# Designing a nanobody against a bacterial four helix bundle protein

The target is a bacterial four helix bundle protein, possibly one domain of it: MAVKSYRDLIVWQKAMDVADDIYSLTSRFPKNEAYGLTSQLRRASVSIPSNIAEGQSRGTTTEFLRFLSIAQGSRAEVETQLLLSKRLAYIDDEELYKALKDLEEIAKMLHTLIESLTAKINGL

The starting nanobody, numbered sequentially along its chain: QVQLVESGGGLVQAGGSLRLSCAASGFTVSKYNMWWYRQAPGKEREWVAAIYAFGGSTWYADSVKGRFTISRDNAKNTVYLQMNSLKPEDTAVYYCNVRKPGPGGPLEKYWGQGTQVTVSA

Predicted structure:
């Protein structure tokens, strides 16, 4: 079945789930982080599914590839900020492990999708 | 003051089912990520299930996936662990857990007293 919208993409659905989890984790961060890590993590986590959706909606393979690359960057930003949150004792090892595992799954899905679309451009 | 009280443990035969309850006081269950852990004799305490505050997503250890279900009742401020298809290796003391910032700001884990689950062959 052909993909009819970005909402049918598993990677988008997973990215939305990760954003939900980031909101859950950051909701208990200290109030002095409201404009710091809380805001930054939430913005970066929302950026992953947002860039997937925007790239797919622009209607060309070249645009989709560009936005998927941006989404990979946002995924790495979330990872970095989660690692910092662990160092600051805002999250613990089990919470970090879950989030990192989910982000790794997203990274693999993005990589596979990018490879497939790159092959399409190259006529493969 | 944070209190977590587990109940519902007992002796059950392999293949059986139990439902554990964790009654919480001193905080609102729906606002925090809630966890179940277990500790078998001679082993370290390990997590088995979690339910997250926002969106209500759930997460399970591989050893219990498909057999255990975590849920909560916000009106009763209570978290549950439904355990099906129990195996002797599920024998442990089961603990409810919440992570909250402590008075100094860093994250602290709060535990109940635990409830014993014993699964006979």
């Amino acid at each position: 079945m052909a993909v009819k919208s970005y909402r049918d993409l598993i990677v988008w659905q997973k990215a939305m789930d990760v954003a939900d989890d980031i909101y859950s984790l950051t909701s208990r961060f200290p109030k002095n982080e409201a404009y710091g890590l809380t805001s930054q993590l939430r913005r970066a986590s929302v950026s992953i599914p947002s860039n997937i959706a925007e790239g797919q909606s622009r209607g060309t393979t070249t645009e989709f590839l560009r936005f998927l690359s941006i989404a990979q960057g946002s995924r790495a930003e979330v990872e970095t900020q989660l690692l910092l949150s662990k160092r600051l004792a805002y999250i613990d090892d089990e919470e970090l492990y879950k989030a990192l595992k989910d982000l790794e799954e997203i990274a693999k899905m993005l990589h596979t999708l990018i490879e497939s679309l790159t092959a399409k451009i190259n006529g493969l | 003051q944070v209190q977590l009280v587990e109940s519902g443990g007992g002796l059950v035969q392999a293949g059986g089912s139990l439902r554990l309850s964790c009654a919480a006081s001193g905080f609102t269950v729906s606002k925090y990520n809630m966890w179940w852990y277990r500790q078998a004799p001679g082993k370290e305490r390990e997590w088995v299930a979690a339910i997250y505050a926002f969106g209500g997503s759930t997460w399970y250890a591989d050893s219990v996936k498909g057999r255990f279900t975590i849920s909560r009742d916000n009106a009763k401020n209570t978290v549950y662990l439904q355990m099906n298809s129990l195996k002797p290796e599920d024998t442990a003391v089961y603990y409810c857990n919440v992570r909250k910032p402590g008075p100094g700001g860093p994250l602290e884990k709060y535990w109940g007293q635990g409830t014993q689950v014993t699964v006979s062959a």

All structures and outcomes below are predictions from a model, and none has been checked by experiment.

## 1. S57R

In CDR2 of the binder, S57 hydrogen-bonds to target D21. The first candidate replaces it with arginine.

The substitution is predicted to boost binding and enters the parent sequence. R57 lies against target D17 and D21 and forms salt bridges with both, as well as with D102. A long, positive side chain probably suits this acidic patch well enough to offset the nearby positive charge of target K98.

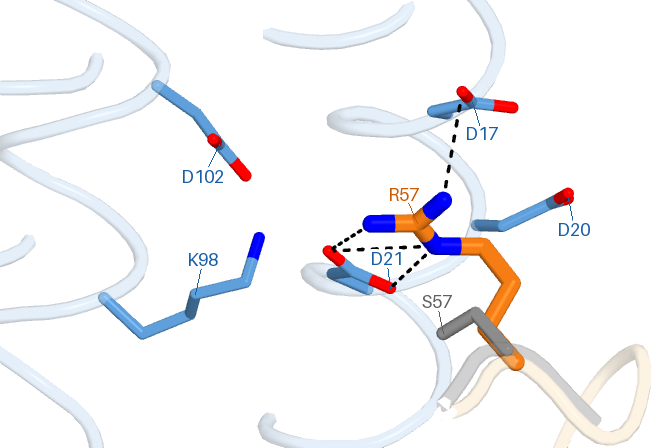
S57R, with the old side chain in gray, the new one in orange, and target D17, D20, D21, K98 and D102 in blue. Dashes in these pictures mark polar contacts in a single prediction; the text counts only contacts that most of the models share.

## 2. R99L

Binder R99, in CDR3, forms salt bridges with target D92, E94 and E95. Here it becomes leucine.

This candidate comes out far behind in the prediction, so R99 stays. L99 rests against target R28 and I91 instead, and binder L107 loses its backbone hydrogen bond to target A89. The likely lesson is that nonpolar contact cannot replace a positive charge facing this acidic cluster.

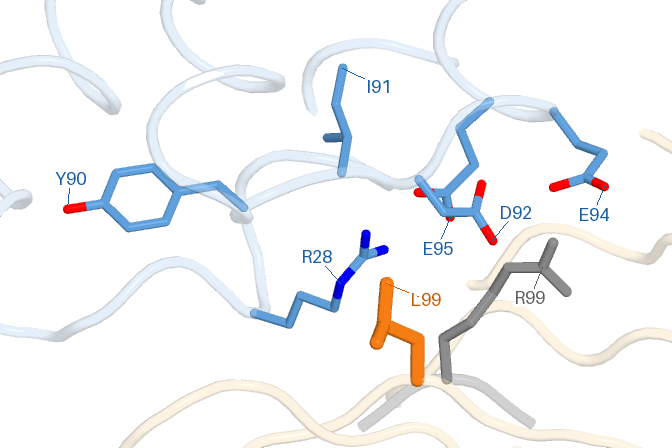
R99L among target R28, I91, D92, E94 and E95.

## 3. E108K

E108K reverses the charge of a binder CDR3 residue that has no lasting contact with the target.

Predicted binding is essentially unchanged, and the parent sequence keeps E108. The lysine does not engage the target either, which suggests that added positive charge needs a partner within reach to be useful.

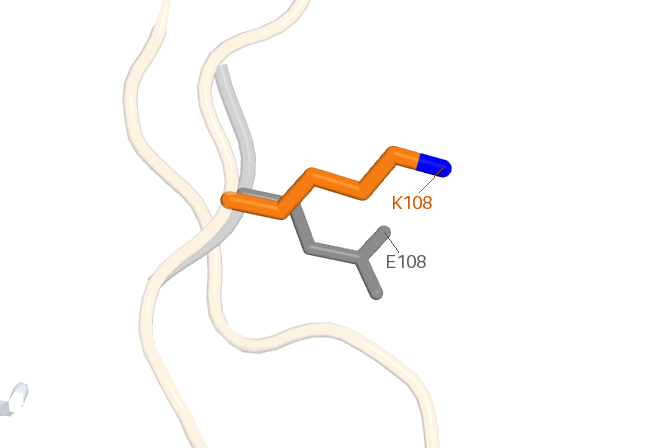
E108K, with no target residue near enough to be drawn.

## 4. F54Y

The ring of binder F54, in CDR2, sits against target Y23, S24 and S27, while its backbone hydrogen-bonds to S24. Tyrosine adds a hydroxyl to that ring.

By the model, this candidate is more likely to bind, and Y54 is carried forward. It keeps the backbone bond and the packing with target Y23 and S24. No new hydrogen bond appears, so the contacts do not explain the gain.

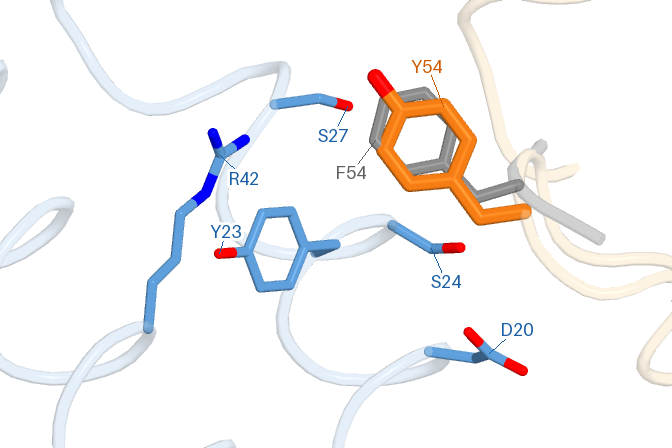
F54Y beside target D20, Y23, S24, S27 and R42.

## 5. Y32A, N33D and R99Q

This candidate combines Y32A and N33D in CDR1 with R99Q in CDR3. In the parent sequence, Y32 leans on target R28, N33 grazes target S24, L25, R28 and E95, and R99 pairs with the acidic cluster.

The combination falls far behind in the prediction and is dropped. The model cannot place the binder reliably, so there are no new contacts to interpret. Removing a positive charge and adding a negative one near an acidic surface is a plausible cause, but the individual effects cannot be separated.

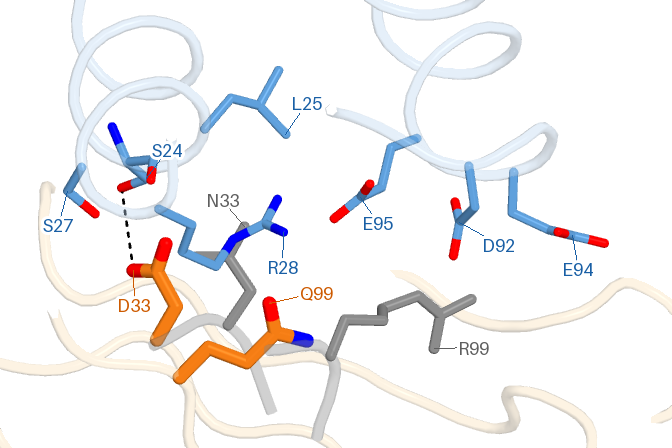
N33D and R99Q, with target S24, L25, R28, D92, E94 and E95.

## 6. P101A

Binder P101, in CDR3, rests against target R28. Alanine removes its ring and frees the backbone.

The candidate draws level with the parent sequence in the prediction and is not adopted. A101 only brushes target R28, while binder K109 gains packing against target D92. The proline's contact and rigidity both appear dispensable.

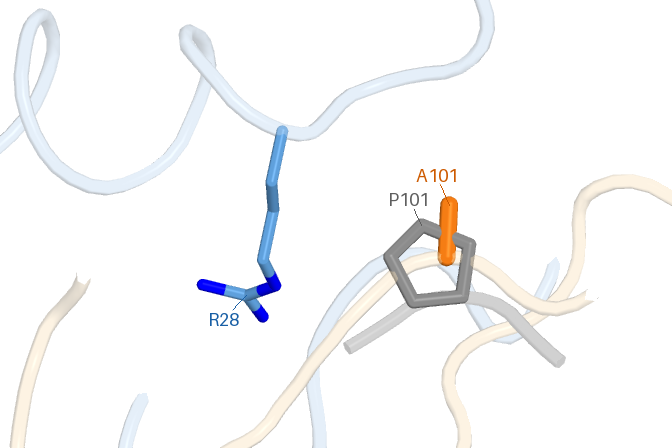
P101A next to target R28.

## 7. R99K

Lysine now replaces binder R99, the salt-bridge partner of target D92, E94 and E95.

The model finds binding about equally likely, and the parent sequence is unchanged. K99 lies along target D92 and E95 but forms a salt bridge only with D92, and binder Y37 loses its hydrogen bond to target E94. Compared with leucine, this suggests that having a positive charge here matters more than keeping arginine's full network.

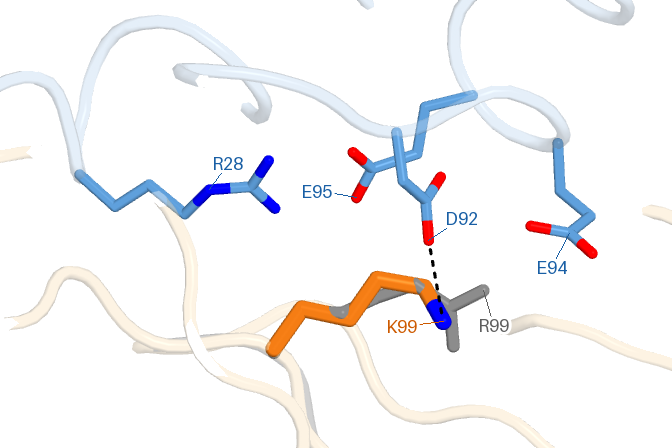
R99K with target R28, D92, E94 and E95.

## 8. A53R

Binder A53, in CDR2, nestles against target S24 and hydrogen-bonds to it through the backbone. This candidate puts arginine there.

The substitution is predicted to diminish binding sharply and is discarded. R53 touches target S27 instead, with the bond to S24 gone, and binder W35 and W47 lose contact with target K98. Arginine is probably too long for this close approach and disturbs how the loop sits on the helix.

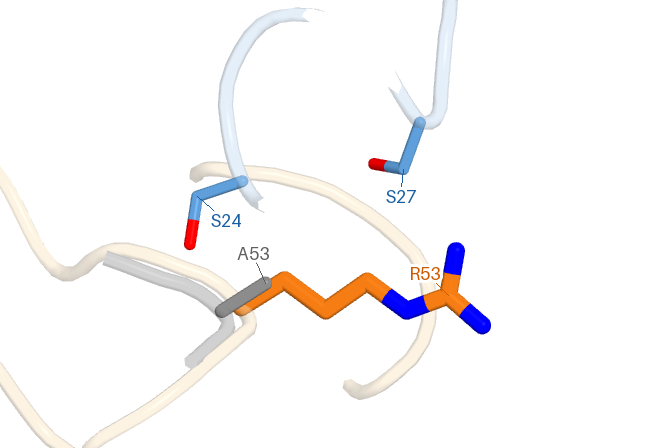
A53R beside target S24 and S27.

## 9. A53F

The same binder alanine, with its packing and backbone bond to target S24, next becomes phenylalanine.

This candidate comes out behind in the prediction, so A53 remains. F53 contacts target S24 and S27, but the backbone bond is again missing, and binder Y32 parts from target R28. Chemically different large residues both cost that bond, which points to size as the problem.

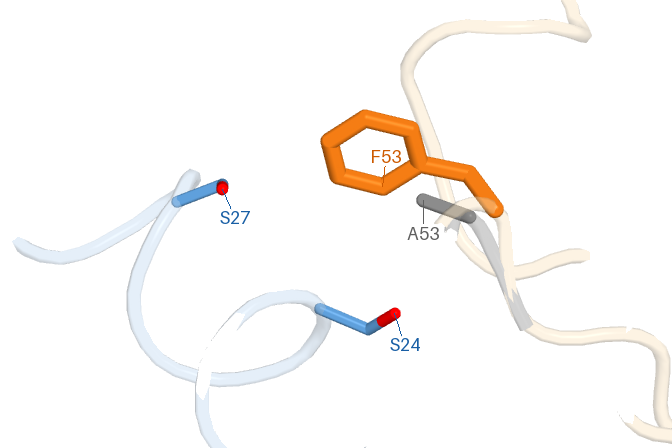
A53F beside target S24 and S27.

## 10. A53V, R99K and P101A

Here A53V in CDR2 accompanies R99K and P101A in CDR3. Beforehand, binder A53 sits on target S24, binder R99 pairs with the acidic cluster, and binder P101 meets target R28.

Together they are predicted to boost binding, and all three join the parent sequence. V53 preserves both the packing and the backbone bond with target S24. K99 forms a salt bridge with target D92, and A101 skims target R28 and P30. Since R99K and P101A each changed little alone, valine may be filling space without crowding the loop. It is not tested alone, however, so the gain belongs to the combination.

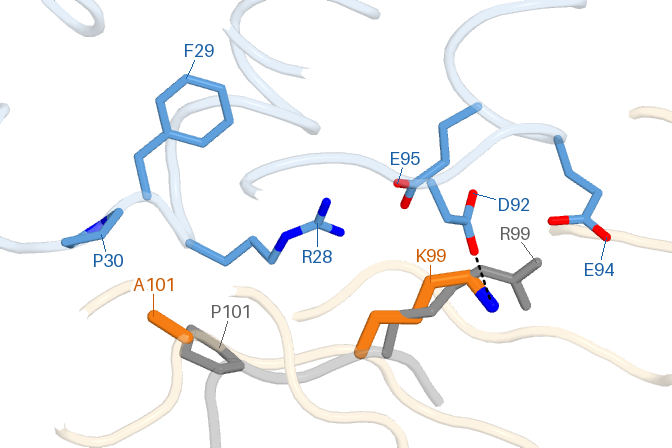
R99K and P101A, with target R28, P30, D92, E94 and E95.

## 11. K99W

Binder K99 lies against target D92 and E95 and pairs its charge with D92. This candidate substitutes tryptophan.

By the model, it is much less likely to bind, and lysine is retained. W99 spreads across target R28, A89, Y90, I91 and D92, but the salt bridge disappears, as does the backbone bond from binder L107 to target A89. As with leucine, a hydrophobic residue seems both to leave the acids without a partner and to unsettle the neighboring part of CDR3.

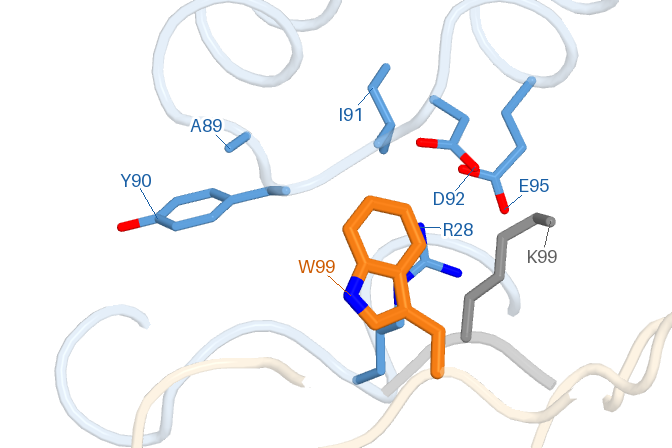
K99W among target R28, A89, Y90, I91, D92 and E95.

## 12. L107I

In CDR3, binder L107 contacts target R28, I91 and D92, and its backbone bonds to that of target A89. Isoleucine moves the side chain's branch point.

The prediction hardly moves, and L107 stays. I107 keeps those interactions and also reaches target Y90, while binder Y32 loses contact with target R28. Either aliphatic shape appears to serve.

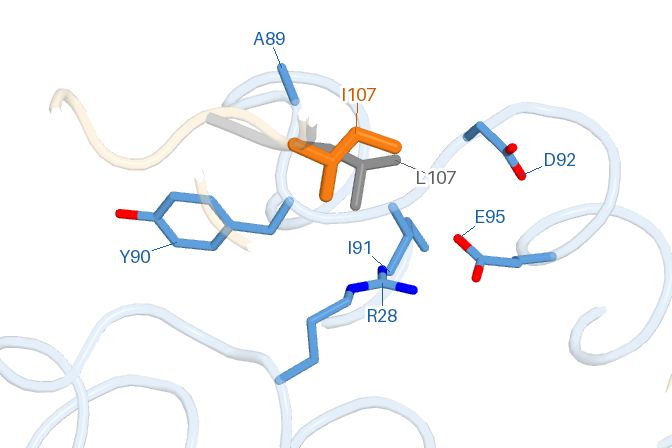
L107I with target R28, A89, Y90, I91 and D92.

## 13. A101S

Binder A101 makes only glancing contact with target R28 and P30. Serine gives it a hydroxyl.

This candidate is neither ahead nor behind in the prediction and is not kept. S101 stays at the fringe of target R28, F29 and P30, where the hydroxyl apparently finds no steady partner.

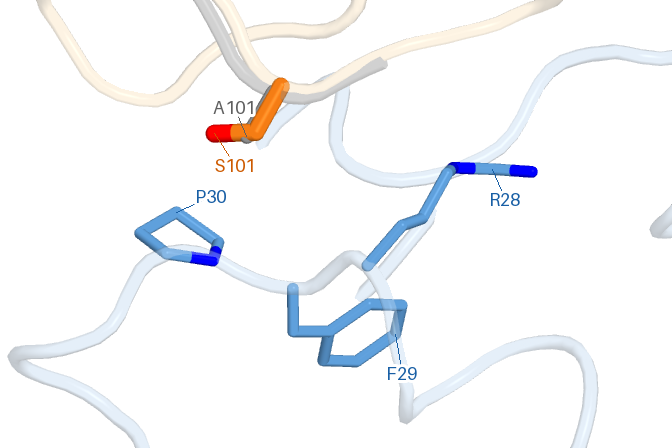
A101S near target R28, F29 and P30.

## 14. K109R

Binder K109, in CDR3, touches target D92 and forms a salt bridge with it. The substitution is to arginine.

Modelled binding holds steady, leaving K109 in the parent sequence. R109 pairs with target E94 as well as D92 but loses the close packing on D92. As at binder position 99, the two positive residues seem interchangeable.

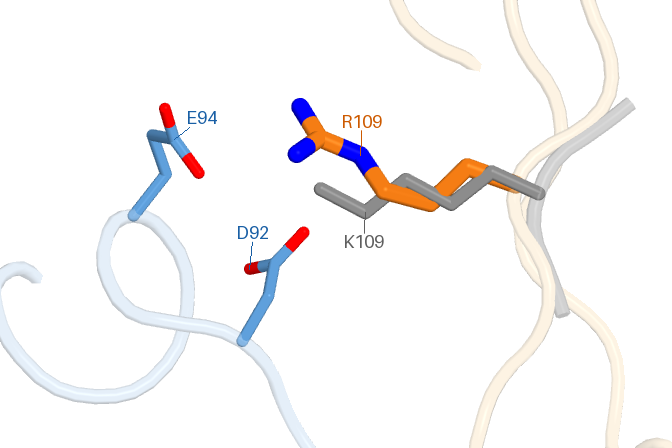
K109R with target D92 and E94.

## 15. V53S, Y54H and R57S

V53S, Y54H and R57S all fall in CDR2. Binder V53 and Y54 hold target S24 through packing and backbone bonds, with Y54 also meeting target Y23. Binder R57 pairs with target D17, D21 and D102.

The set is predicted to diminish binding and is left aside. S53 hydrogen-bonds to target S24, and H54 keeps the tyrosine's contacts, but S57 offers only a hydrogen bond to target D21. The lost salt bridges are a likely contributor, consistent with the first candidate, although the other substitutions may share responsibility.

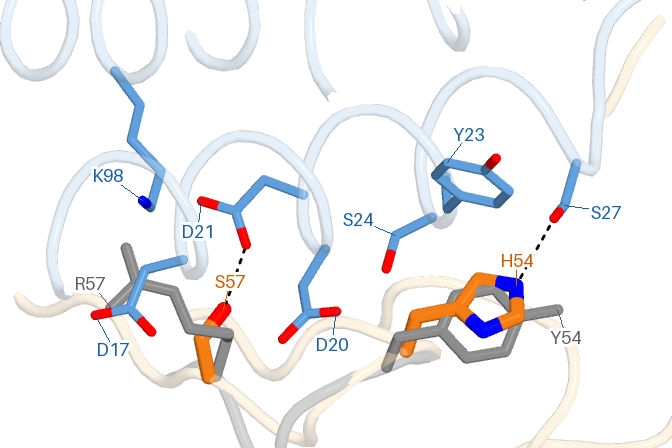
Y54H and R57S, with target D17, D21, Y23, S24 and K98.

## 16. G105A

Binder G105, in CDR3, lightly brushes target P30 and Y90. Alanine adds a methyl group.

The model sees no real difference in binding, and glycine stays. A105 has no persistent target contact. Binder P106 and L107 settle against target Y90, while L107 loses its backbone bond to target A89. These changes may offset each other, and that bond does not appear essential.

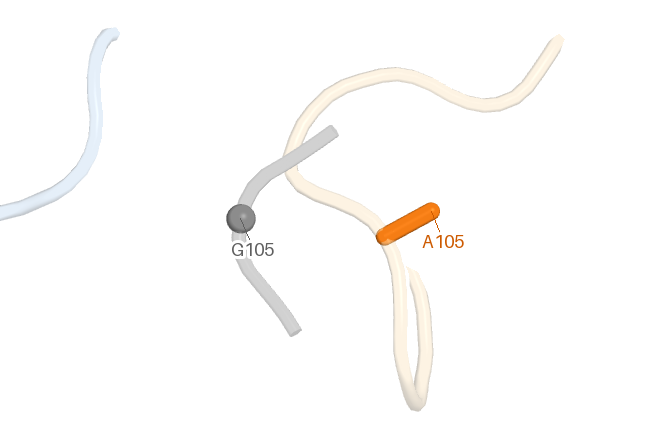
G105A, with the old binder overlaid on the new pose and no target residue close enough to draw.

## 17. V53R, Y54F and K99R

This candidate carries V53R, Y54F and K99R. In the parent sequence, V53 and Y54 hydrogen-bond to target S24 through their backbones, Y54 rests on target Y23, and K99 engages target D92 and E95.

It comes out far behind in the prediction, and the parent sequence stands. The binder shifts position, none of the substituted residues keeps a stable contact, and binder R57 and W59 no longer lie against target D21. Crowding by R53 is a reasonable suspect given A53R, but this candidate does not isolate it.

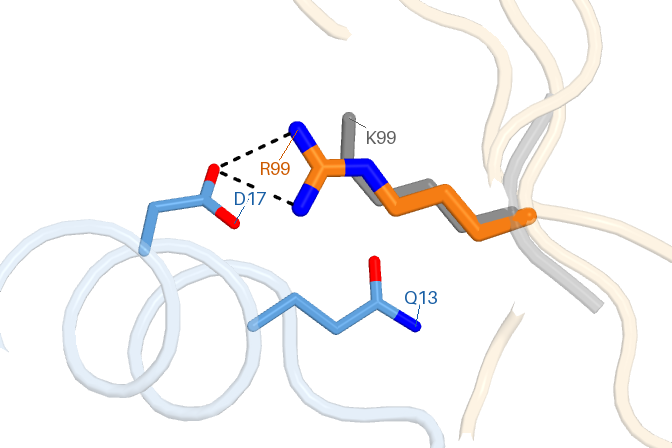
K99R, with the old binder overlaid on the new pose and target Q13 and D17 drawn.

## What the predictions favor

The best design carries A53V, F54Y, S57R, R99K and P101A: QVQLVESGGGLVQAGGSLRLSCAASGFTVSKYNMWWYRQAPGKEREWVAAIYVYGGRTWYADSVKGRFTISRDNAKNTVYLQMNSLKPEDTAVYYCNVKKAGPGGPLEKYWGQGTQVTVSA

It comes out far ahead of the starting nanobody in the prediction, and its interface is modelled with confidence.

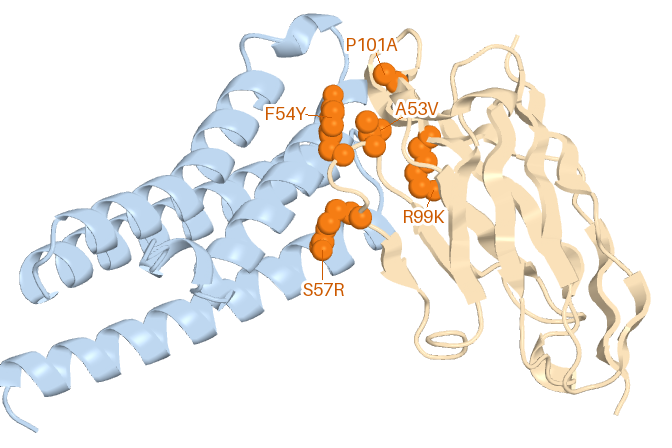
The whole final complex, with the target in pale blue, the binder in pale orange and the side chains that differ from the start as orange spheres.

The predictions favor positive side chains facing the target's acidic patches. Arginine at binder position 57 reaches target D17, D21 and D102. Lysine or arginine at binder positions 99 and 109 serves the cluster around target D92.

Along the helix bearing target S24, they favor a close-fitting CDR2, with a compact residue at binder position 53, valine in the best design, and tyrosine at 54. Both form backbone hydrogen bonds to S24. Leucine or isoleucine at binder position 107 covers the target loop around I91. Binder Y32, W35, W47, Y52 and W59 supply further aromatic packing, though none is varied alone. The substitutions tried singly at binder positions 101, 105 and 108 make little difference.

The predictions argue against bulky residues at binder position 53 and against trading the charge at 99 for a hydrophobic side chain, even one that touches more of the target.